# Side chains at the interface of a minibinder and a Tll0287-like protein

The target was a Tll0287-like domain-containing protein from Marinobacter: MAKTIITTAALFSILSMPAMAQSPAQPTEELVTEARSMVKAFSGSLKEALQAAIKEGGLTNGIGVCNTVAPEIAANNSNDEWTISRTSLRVRNPDNAPTDWQAMQLHAMDKQPVKNGKPVEVWQVSEASGQPAFRYMSAIPTQKLCLGCHGKSIDREVKAKLSELYPEDEATGFSEGDLRGAFVVTRQSPEP

The starting binder was an 87-residue miniprotein: MLRVEVTAPKEELAARVREAVEEAERRGEPELVIEFRDRNDPFSLYMPALGIIARREPDGYRVVDLQGFIALPVDDPAFKEALRVLR

Here is the predicted structure of the unmutated complex.
């Protein structure tokens, strides 16, 4: 009943009203903190799986693992309330095509994917129907290590594997530091 | 609706939100929209630092949509102070 410290706040209407109401800043900060934690866990798992696959069988094996394993890692890091995924303006997997809102954010992020050594991020809290209660995106800059599959000069065997697994692939021609895409975290409204 | 676009130092954000609320109250506007760009952060040319949609209620304007970017981090004192102006 510490939560029931009922001040005689009715006598002090100004003091009771703001003290009991949660400001928009506090719920948003908690939601962003959770989204950042989910991105860290998800990106870490993806990186580990990809690095292991490349070490085992080169870039072509890495592409195969991403094709089968990345959706499983996304599902394993998601639940009823929270989902995590990736999107891009130039998708390798067409299932990662952005929504209109995501595309708008990606176009803005594309101007500067990294600021002060950190990927730029966007977050939105909304009560509007037809949208998640909370949406978050974190930019994914192209790293030098990624250019074997996403760069401008891709080995013939890598290109053949990409064509096999991603016949609609749009995700080549990147330079280091370009916006590859973004992580997407949403918190679902708990039921209509 | 009252739509306010603010380009200013982030330290002025709370004052600009208060002014926008007062103006919206004077006009009887059912909705207040604020878009803020931090004058001292060039990244704000590309992405607004903060976007707010607030709805008129009997005791003030309640935030119904809130969007922000790394240019005004969620833990920045200026962000927190500005949002305490609203419900």
């Amino acid at each position: 009943m510490a939560k029931t410290i009922i001040t005689t706040a009715a006598l002090f209407s100004i003091l009771s009203m703001p003290a009991m109401a949660q400001s928009p800043a506090q719920p948003t900060e908690e939601l962003v903190t959770e989204a950042r934690s989910m991105v860290k866990a998800f990106s870490g798992s993806l990186k580990e799986a990809l690095q292991a696959a490349i070490k085992e069988g080169g870039l072509t094996n890495g592409i195969g693992v991403c094709n089968t394993v990345a959706p499983e890692i996304a599902a394993n890091n998601s639940n009823d309330e929270w989902t995590i995924s990736r999107t891009s303006l130039r998708v390798r997997n067409p299932d990662n095509a952005p929504t209109d809102w995501q595309a708008m954010q990606l176009h803005a992020m594309d101007k500067q994917p990294v600021k002060n050594g950190k990927p730029v991020e966007v977050w939105q809290v909304s009560e509007a129907s037809g949208q998640p209660a909370f949406r978050y995106m974190s930019a994914i800059p192209t790293q030098k290590l990624c250019l074997g599959c996403h760069g401008k000069s891709i080995d013939r065997e890598v290109k053949a594997k990409l064509s096999e697994l991603y016949p609609e692939d749009e995700a080549t021609g990147f330079s280091e530091g370009d916006l590859r895409g973004a992580f997407v975290v949403t918190r679902q409204s708990p039921e209509p | 609706m009252l739509r306010v676009e603010v380009t200013a130092p982030k330290e002025e954000l709370a004052a600009r939100v208060r002014e926008a609320v007062e103006e919206a109250e004077r006009r009887g506007e059912p909705e207040l929209v604020i878009e803020f760009r931090d004058r001292n952060d060039p990244f704000s040319l590309y992405m607004p630092a903060l976007g707010i949609i607030a709805r008129r209620e009997p005791d003030g304007y309640r935030v119904v949509d809130l969007q922000g970017f790394i240019a005004l981090p969620v833990d920045d004192p200026a962000f927190k102070e500005a949002l305490r102006v609203l419900r």

The site centred on a target strand running from Glu121 to Ser126, which the binder's fourth strand joined through backbone hydrogen bonds. One flank of the site included target Pro24, Ala25, Thr28 and Glu29, and the other included Ala108, Lys111 and Lys115.

Nothing here was measured; all structures and binding effects are computational predictions. Each round mutated the current lead, meaning the best design so far, and mutations were carried forward only when the variant replaced it.

## Round 1: F79K

Per the model, binding after F79K fell far below that of the starting design. Phe79, in the binder's third helix, had rested against target Ala25 and Trp123, whereas the variant could not be placed reliably. A charged lysine probably suited this nonpolar patch poorly.

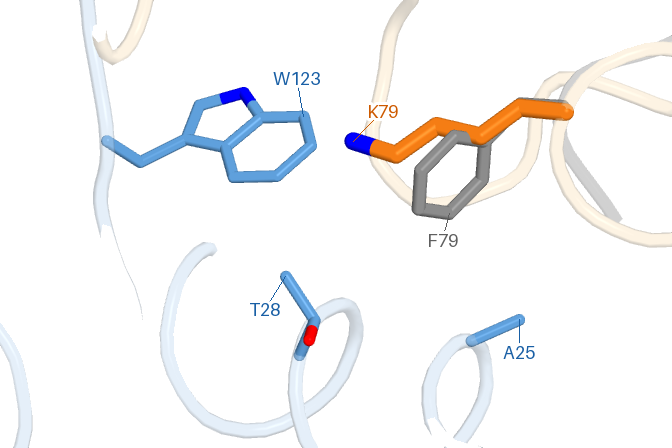
F79K is overlaid on the earlier pose, with the old side chain gray, the new one orange, and target Ala25, Thr28 and Trp123 blue. Throughout, dashed lines are the polar contacts of just the one model drawn; the description keeps to bonds found in a majority of the models.

## Round 2: F69N

The F69N variant had sharply decreased predicted affinity relative to the current lead. Phe69, on the binder's fourth strand, had lain against target Val122. With the smaller, polar asparagine, no dependable complex emerged, so the contacts left the cause unsettled.

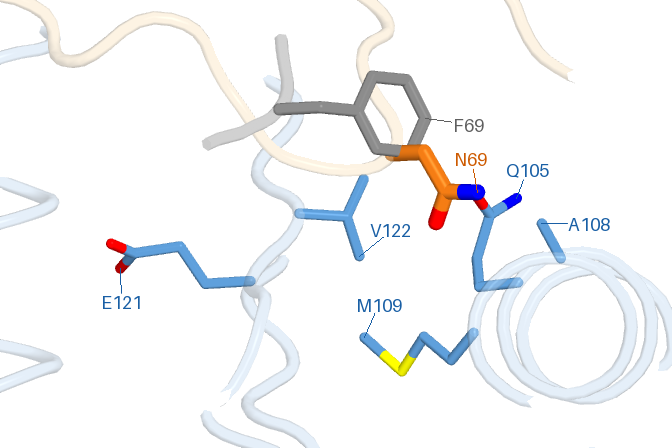
F69N is overlaid on the earlier pose beside target Ala108, Met109 and Val122.

## Round 3: V74W

After V74W, computed affinity for the target was much lower. Binder loop residue Val74 had nestled among target Thr28, Glu29, Val32 and Trp123. The variant's placement was uncertain, plausibly because an indole ring was too large for a space that fitted valine.

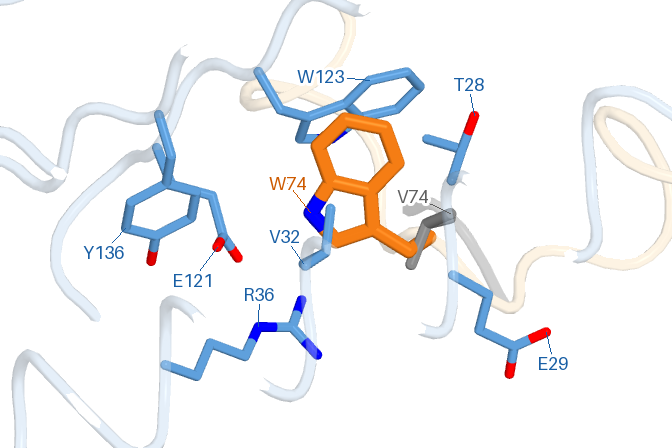
V74W is overlaid on the earlier pose among target Thr28, Glu29, Val32 and Trp123.

## Round 4: Y46F

Modelled binding after Y46F moved steeply downward. Tyr46, in the binder's second helix, had leaned on target Lys111, and the variant had no trustworthy pose. Phenylalanine lacks only the hydroxyl, and the original contact did not explain so large a loss.

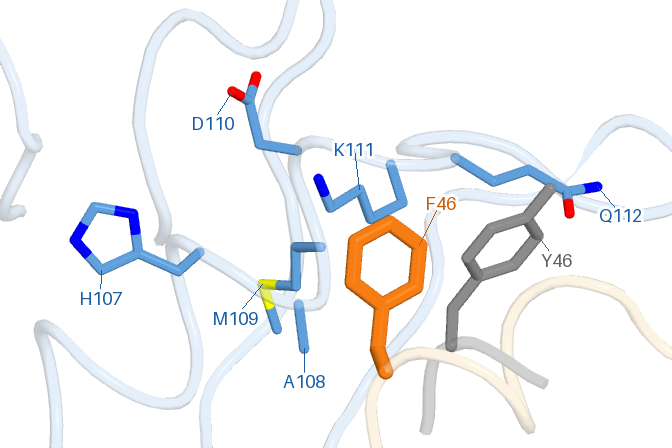
Y46F is overlaid on the earlier pose near target Ala108, Lys111 and Gln112.

## Round 5: D75Y

With D75Y on the binder, predicted affinity decreased greatly. Loop residue Asp75 had only grazed target Glu29, and the variant's binding position was unresolved. A bulky ring may have been hard to accommodate, though such a faint contact offered little evidence.

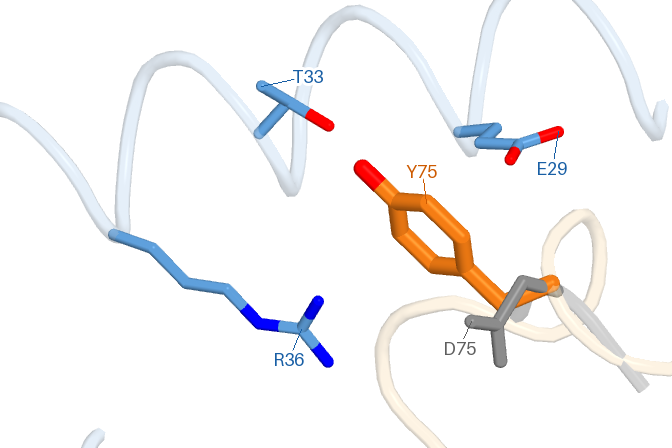
D75Y is overlaid on the earlier pose near target Glu29, Thr33 and Arg36.

## Round 6: V63L

After V63L, expected affinity was far lower. Val63, on the binder's fourth strand, had met target Pro24; the leucine variant gave no convincing arrangement. Valine branches at its beta carbon and favors strands, so the longer leucine may have disturbed the strand or its fit.

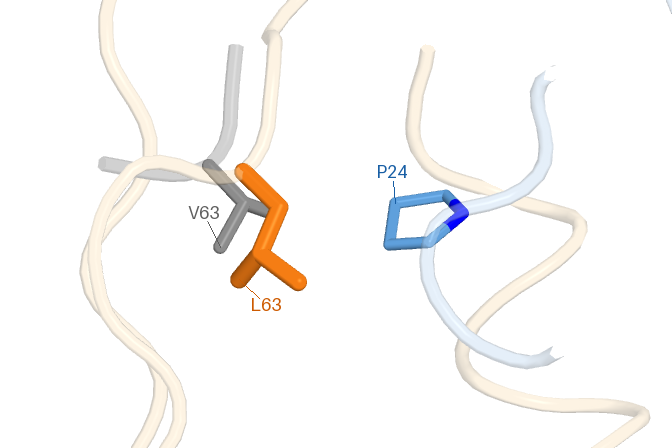
V63L is shown beside target Pro24.

## Round 7: V64R

Per the model, binding after V64R dropped far below that of the current lead. Binder Val64 had paired its backbone with target Glu127. Arginine might in principle form a salt bridge there, but no reliable complex supported one. Losing a strand-favoring residue perhaps weakened the pairing.

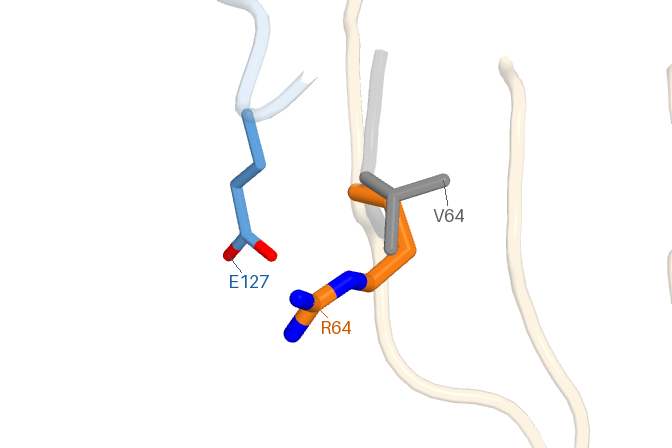
V64R is overlaid on the earlier pose next to target Glu127.

## Round 8: I70D

Variant I70D showed a large decrease in predicted affinity, leaving the starting design as the current lead. Binder loop residue Ile70 had touched target Lys115 and Val120 and shared a backbone hydrogen bond with Glu121. The variant could not be positioned with confidence. A negative charge near target Glu121 may have been unfavorable.

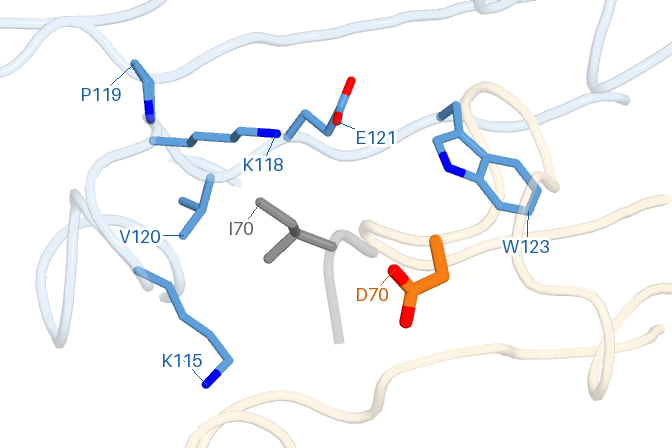
I70D is overlaid on the earlier pose near target Lys115, Val120 and Glu121.

## Round 9: D65S/L66I

After D65S/L66I, computed affinity was much higher, and this variant became the current lead. Both positions lay on the binder's fourth strand. Asp65 had hydrogen-bonded to target Gln124 and Ser126, whereas Ser65 simply sat against Ser126. Ile66 kept the backbone bond to target Val125 but lost leucine's contact with Trp123. Elsewhere, binder Phe79 reached target Thr28.

Beta-branched isoleucine may have steadied the strand, and serine may have avoided the cost of partly burying a charge. Neither mutation was tested alone, so the credit belonged to the pair.

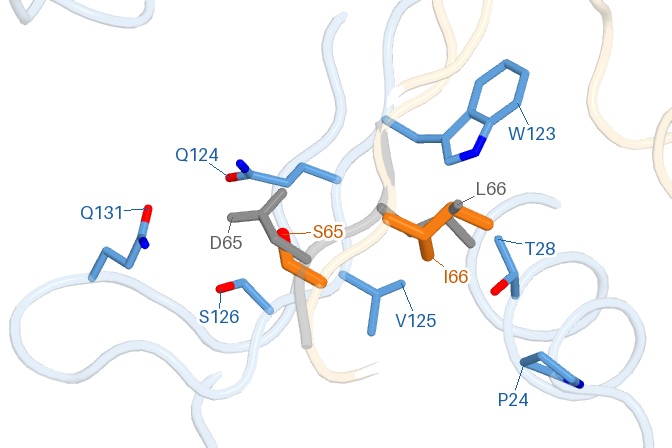
D65S/L66I is shown with target Trp123, Gln124, Val125 and Ser126.

## Round 10: I70F

Modelled binding after I70F moved sharply downward from the new lead. Binder Ile70 had contacted target Val120 and bonded to the Glu121 backbone, while the variant found no well-defined placement. The rigid ring was possibly too bulky for this end of the paired strands.

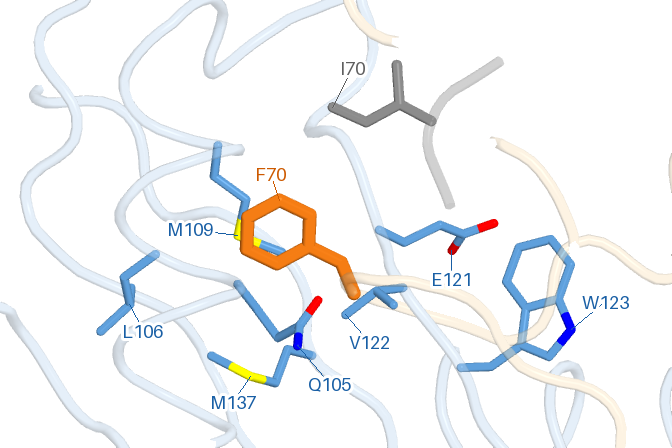
I70F is overlaid on the earlier pose with target Glu121, Val122 and Trp123.

## Round 11: F79V

With F79V on the binder, predicted affinity decreased severely. Phe79 had touched target Ala25 and Thr28, but valine made no lasting contact, presumably because it was too short. Binder Leu50 now met target Trp123, and binder Gln67 hydrogen-bonded to target Trp101, yet these additions did not compensate.

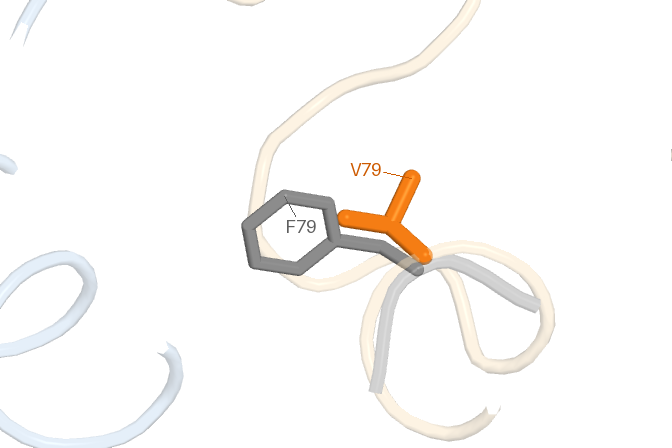
F79V is shown with the old binder laid onto the new pose and no target residue near enough to draw.

## Round 12: F43D

After F43D, expected affinity was about the same, and the current lead stayed. Phe43, in the binder's second helix, had lain along target Lys111 and Gln112; aspartate instead formed a salt bridge with Lys115. On this lysine-bearing flank, charge pairing apparently made up for the lost packing.

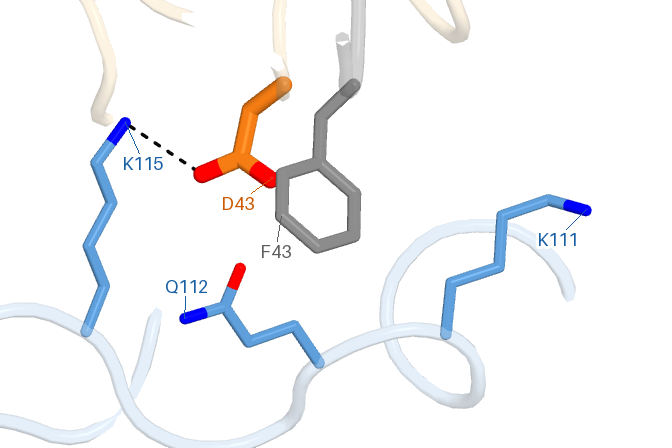
F43D is shown with target Lys111, Gln112 and Lys115.

## Round 13: F69Q

Per the model, binding after F69Q moved neither clearly up nor down, and the mutation was not kept. Binder Phe69 had contacted target Ala108 and Val122, whereas glutamine only brushed Glu121 and Trp123.

Binder Phe43 gained contact with target Lys115 and Val120, as did binder Met47 with target Val122, while binder Val64, Ile70 and Val74 lost some packing. These shifts may have roughly cancelled.

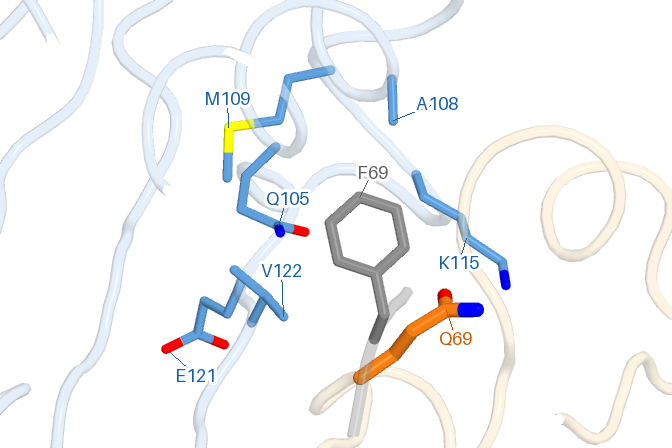
F69Q is shown near target Ala108, Glu121 and Val122.

## Round 14: M47L/D75Y

Variant M47L/D75Y had decreased predicted affinity and was set aside. Binder loop residue Met47 had skimmed target Gln105, while leucine settled against Ala108 and Val122. Binder Asp75 had formed a salt bridge with target Arg36; tyrosine instead touched and hydrogen-bonded to Glu29.

Binder Phe43 and Gln67 gained contacts, but Val74 lost target Thr28 and Val32, and Phe79 lost target Ala25. Loosening that flank may have outweighed the gains. D75Y had fared badly in round 5, although the effect of M47L alone remained unknown.

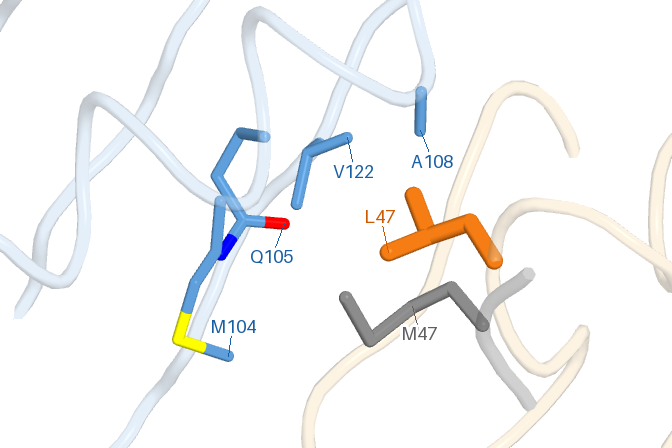
M47L is shown with target Met104, Gln105, Ala108 and Val122.

## Round 15: I70S

After I70S, computed affinity was higher, and the mutation joined D65S/L66I in the current lead. Binder Ser70 preserved isoleucine's contact with target Val120 and its backbone pairing with Glu121, and added a side-chain hydrogen bond to the Glu121 backbone. A small, neutral hydroxyl probably supplied this bond without aspartate's charge or phenylalanine's bulk.

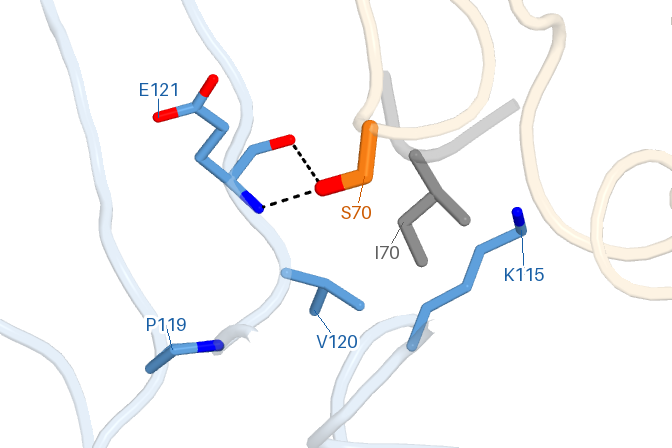
I70S is shown with target Lys115, Pro119, Val120 and Glu121.

## Round 16: F69N

Modelled binding after F69N moved upward, and the variant became the current lead. Binder Phe69 had touched target Ala108, Val120 and Val122; asparagine retained only Val122. Binder Tyr46 gained target Ala108, while binder Gln67 lost its contact with target Val122 and its hydrogen bond to Gln124.

These contacts did not readily explain the gain. The same mutation had been very damaging in round 2, so its effect evidently depended on the intervening changes at binder positions 65, 66 and 70.

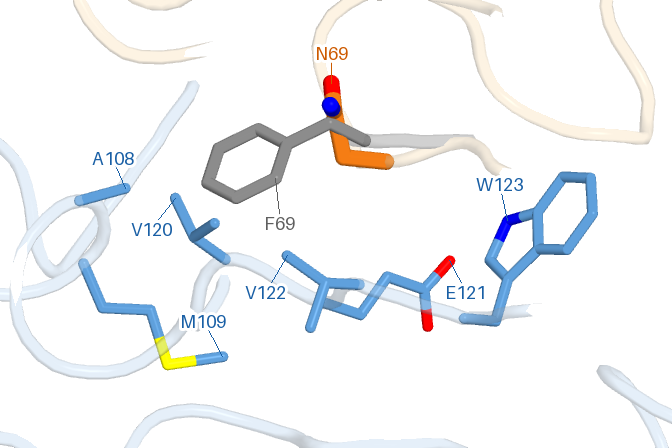
F69N is shown with target Ala108, Val120 and Val122.

## Round 17: K80L

With K80L on the binder, predicted affinity roughly matched that of the current lead, which was retained. Lys80, in the third helix, had formed a salt bridge with target Glu29, whereas leucine made only glancing contact with Ser23 and Ala25. The bridge probably contributed little, as is common when water competes for charged groups.

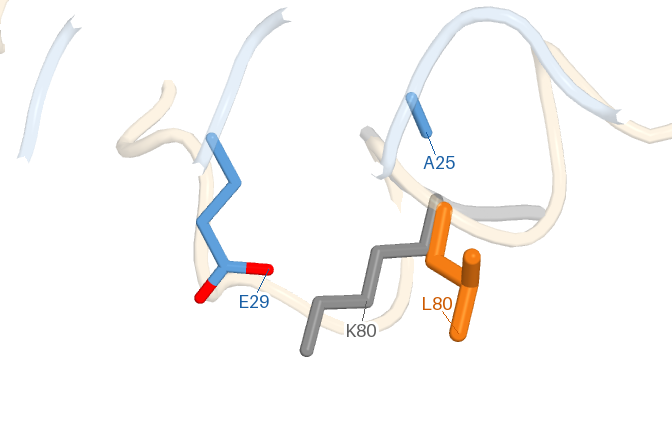
K80L is shown with target Ala25 and Glu29.

## The final design and what the target wants

The best design carried D65S/L66I/F69N/I70S. It had a confidently modelled interface and was predicted to bind far better than the start.

Its sequence was: MLRVEVTAPKEELAARVREAVEEAERRGEPELVIEFRDRNDPFSLYMPALGIIARREPDGYRVVSIQGNSALPVDDPAFKEALRVLR

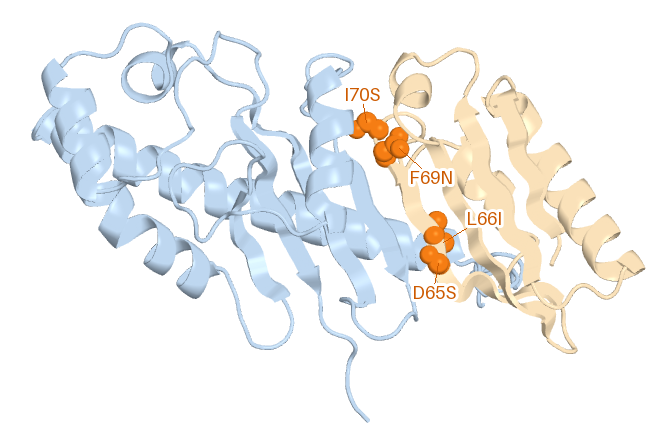
The whole final complex is shown with the target pale blue, the binder pale orange, and side chains that differ from the start as orange spheres.

The predictions favored a binder whose backbone at positions 64, 66, 68 and 70 paired with target Glu127, Val125, Trp123 and Glu121. Along that stretch, they preferred valines at 63 and 64, serine and isoleucine together at 65 and 66, and a small, neutral hydrogen-bond donor at 70. Asparagine at 69 helped only in the design that already carried Ser65, Ile66 and Ser70.

On the flanks, they favored a compact binder Val74 against target Val32 and Trp123, an aromatic Phe79 reaching target Ala25, and Tyr46 beside target Lys111. Binder position 43 tolerated either a ring or an acid, and position 80 either lysine or leucine.

The binder changes they disfavored were leucine at 63, arginine at 64, an acid or a large ring at 70, bulky aromatics at 74 or 75, lysine or valine at 79, and removal of the hydroxyl at 46. Most of these were tested in a single background, and position 69 showed that a preference can reverse when nearby residues change.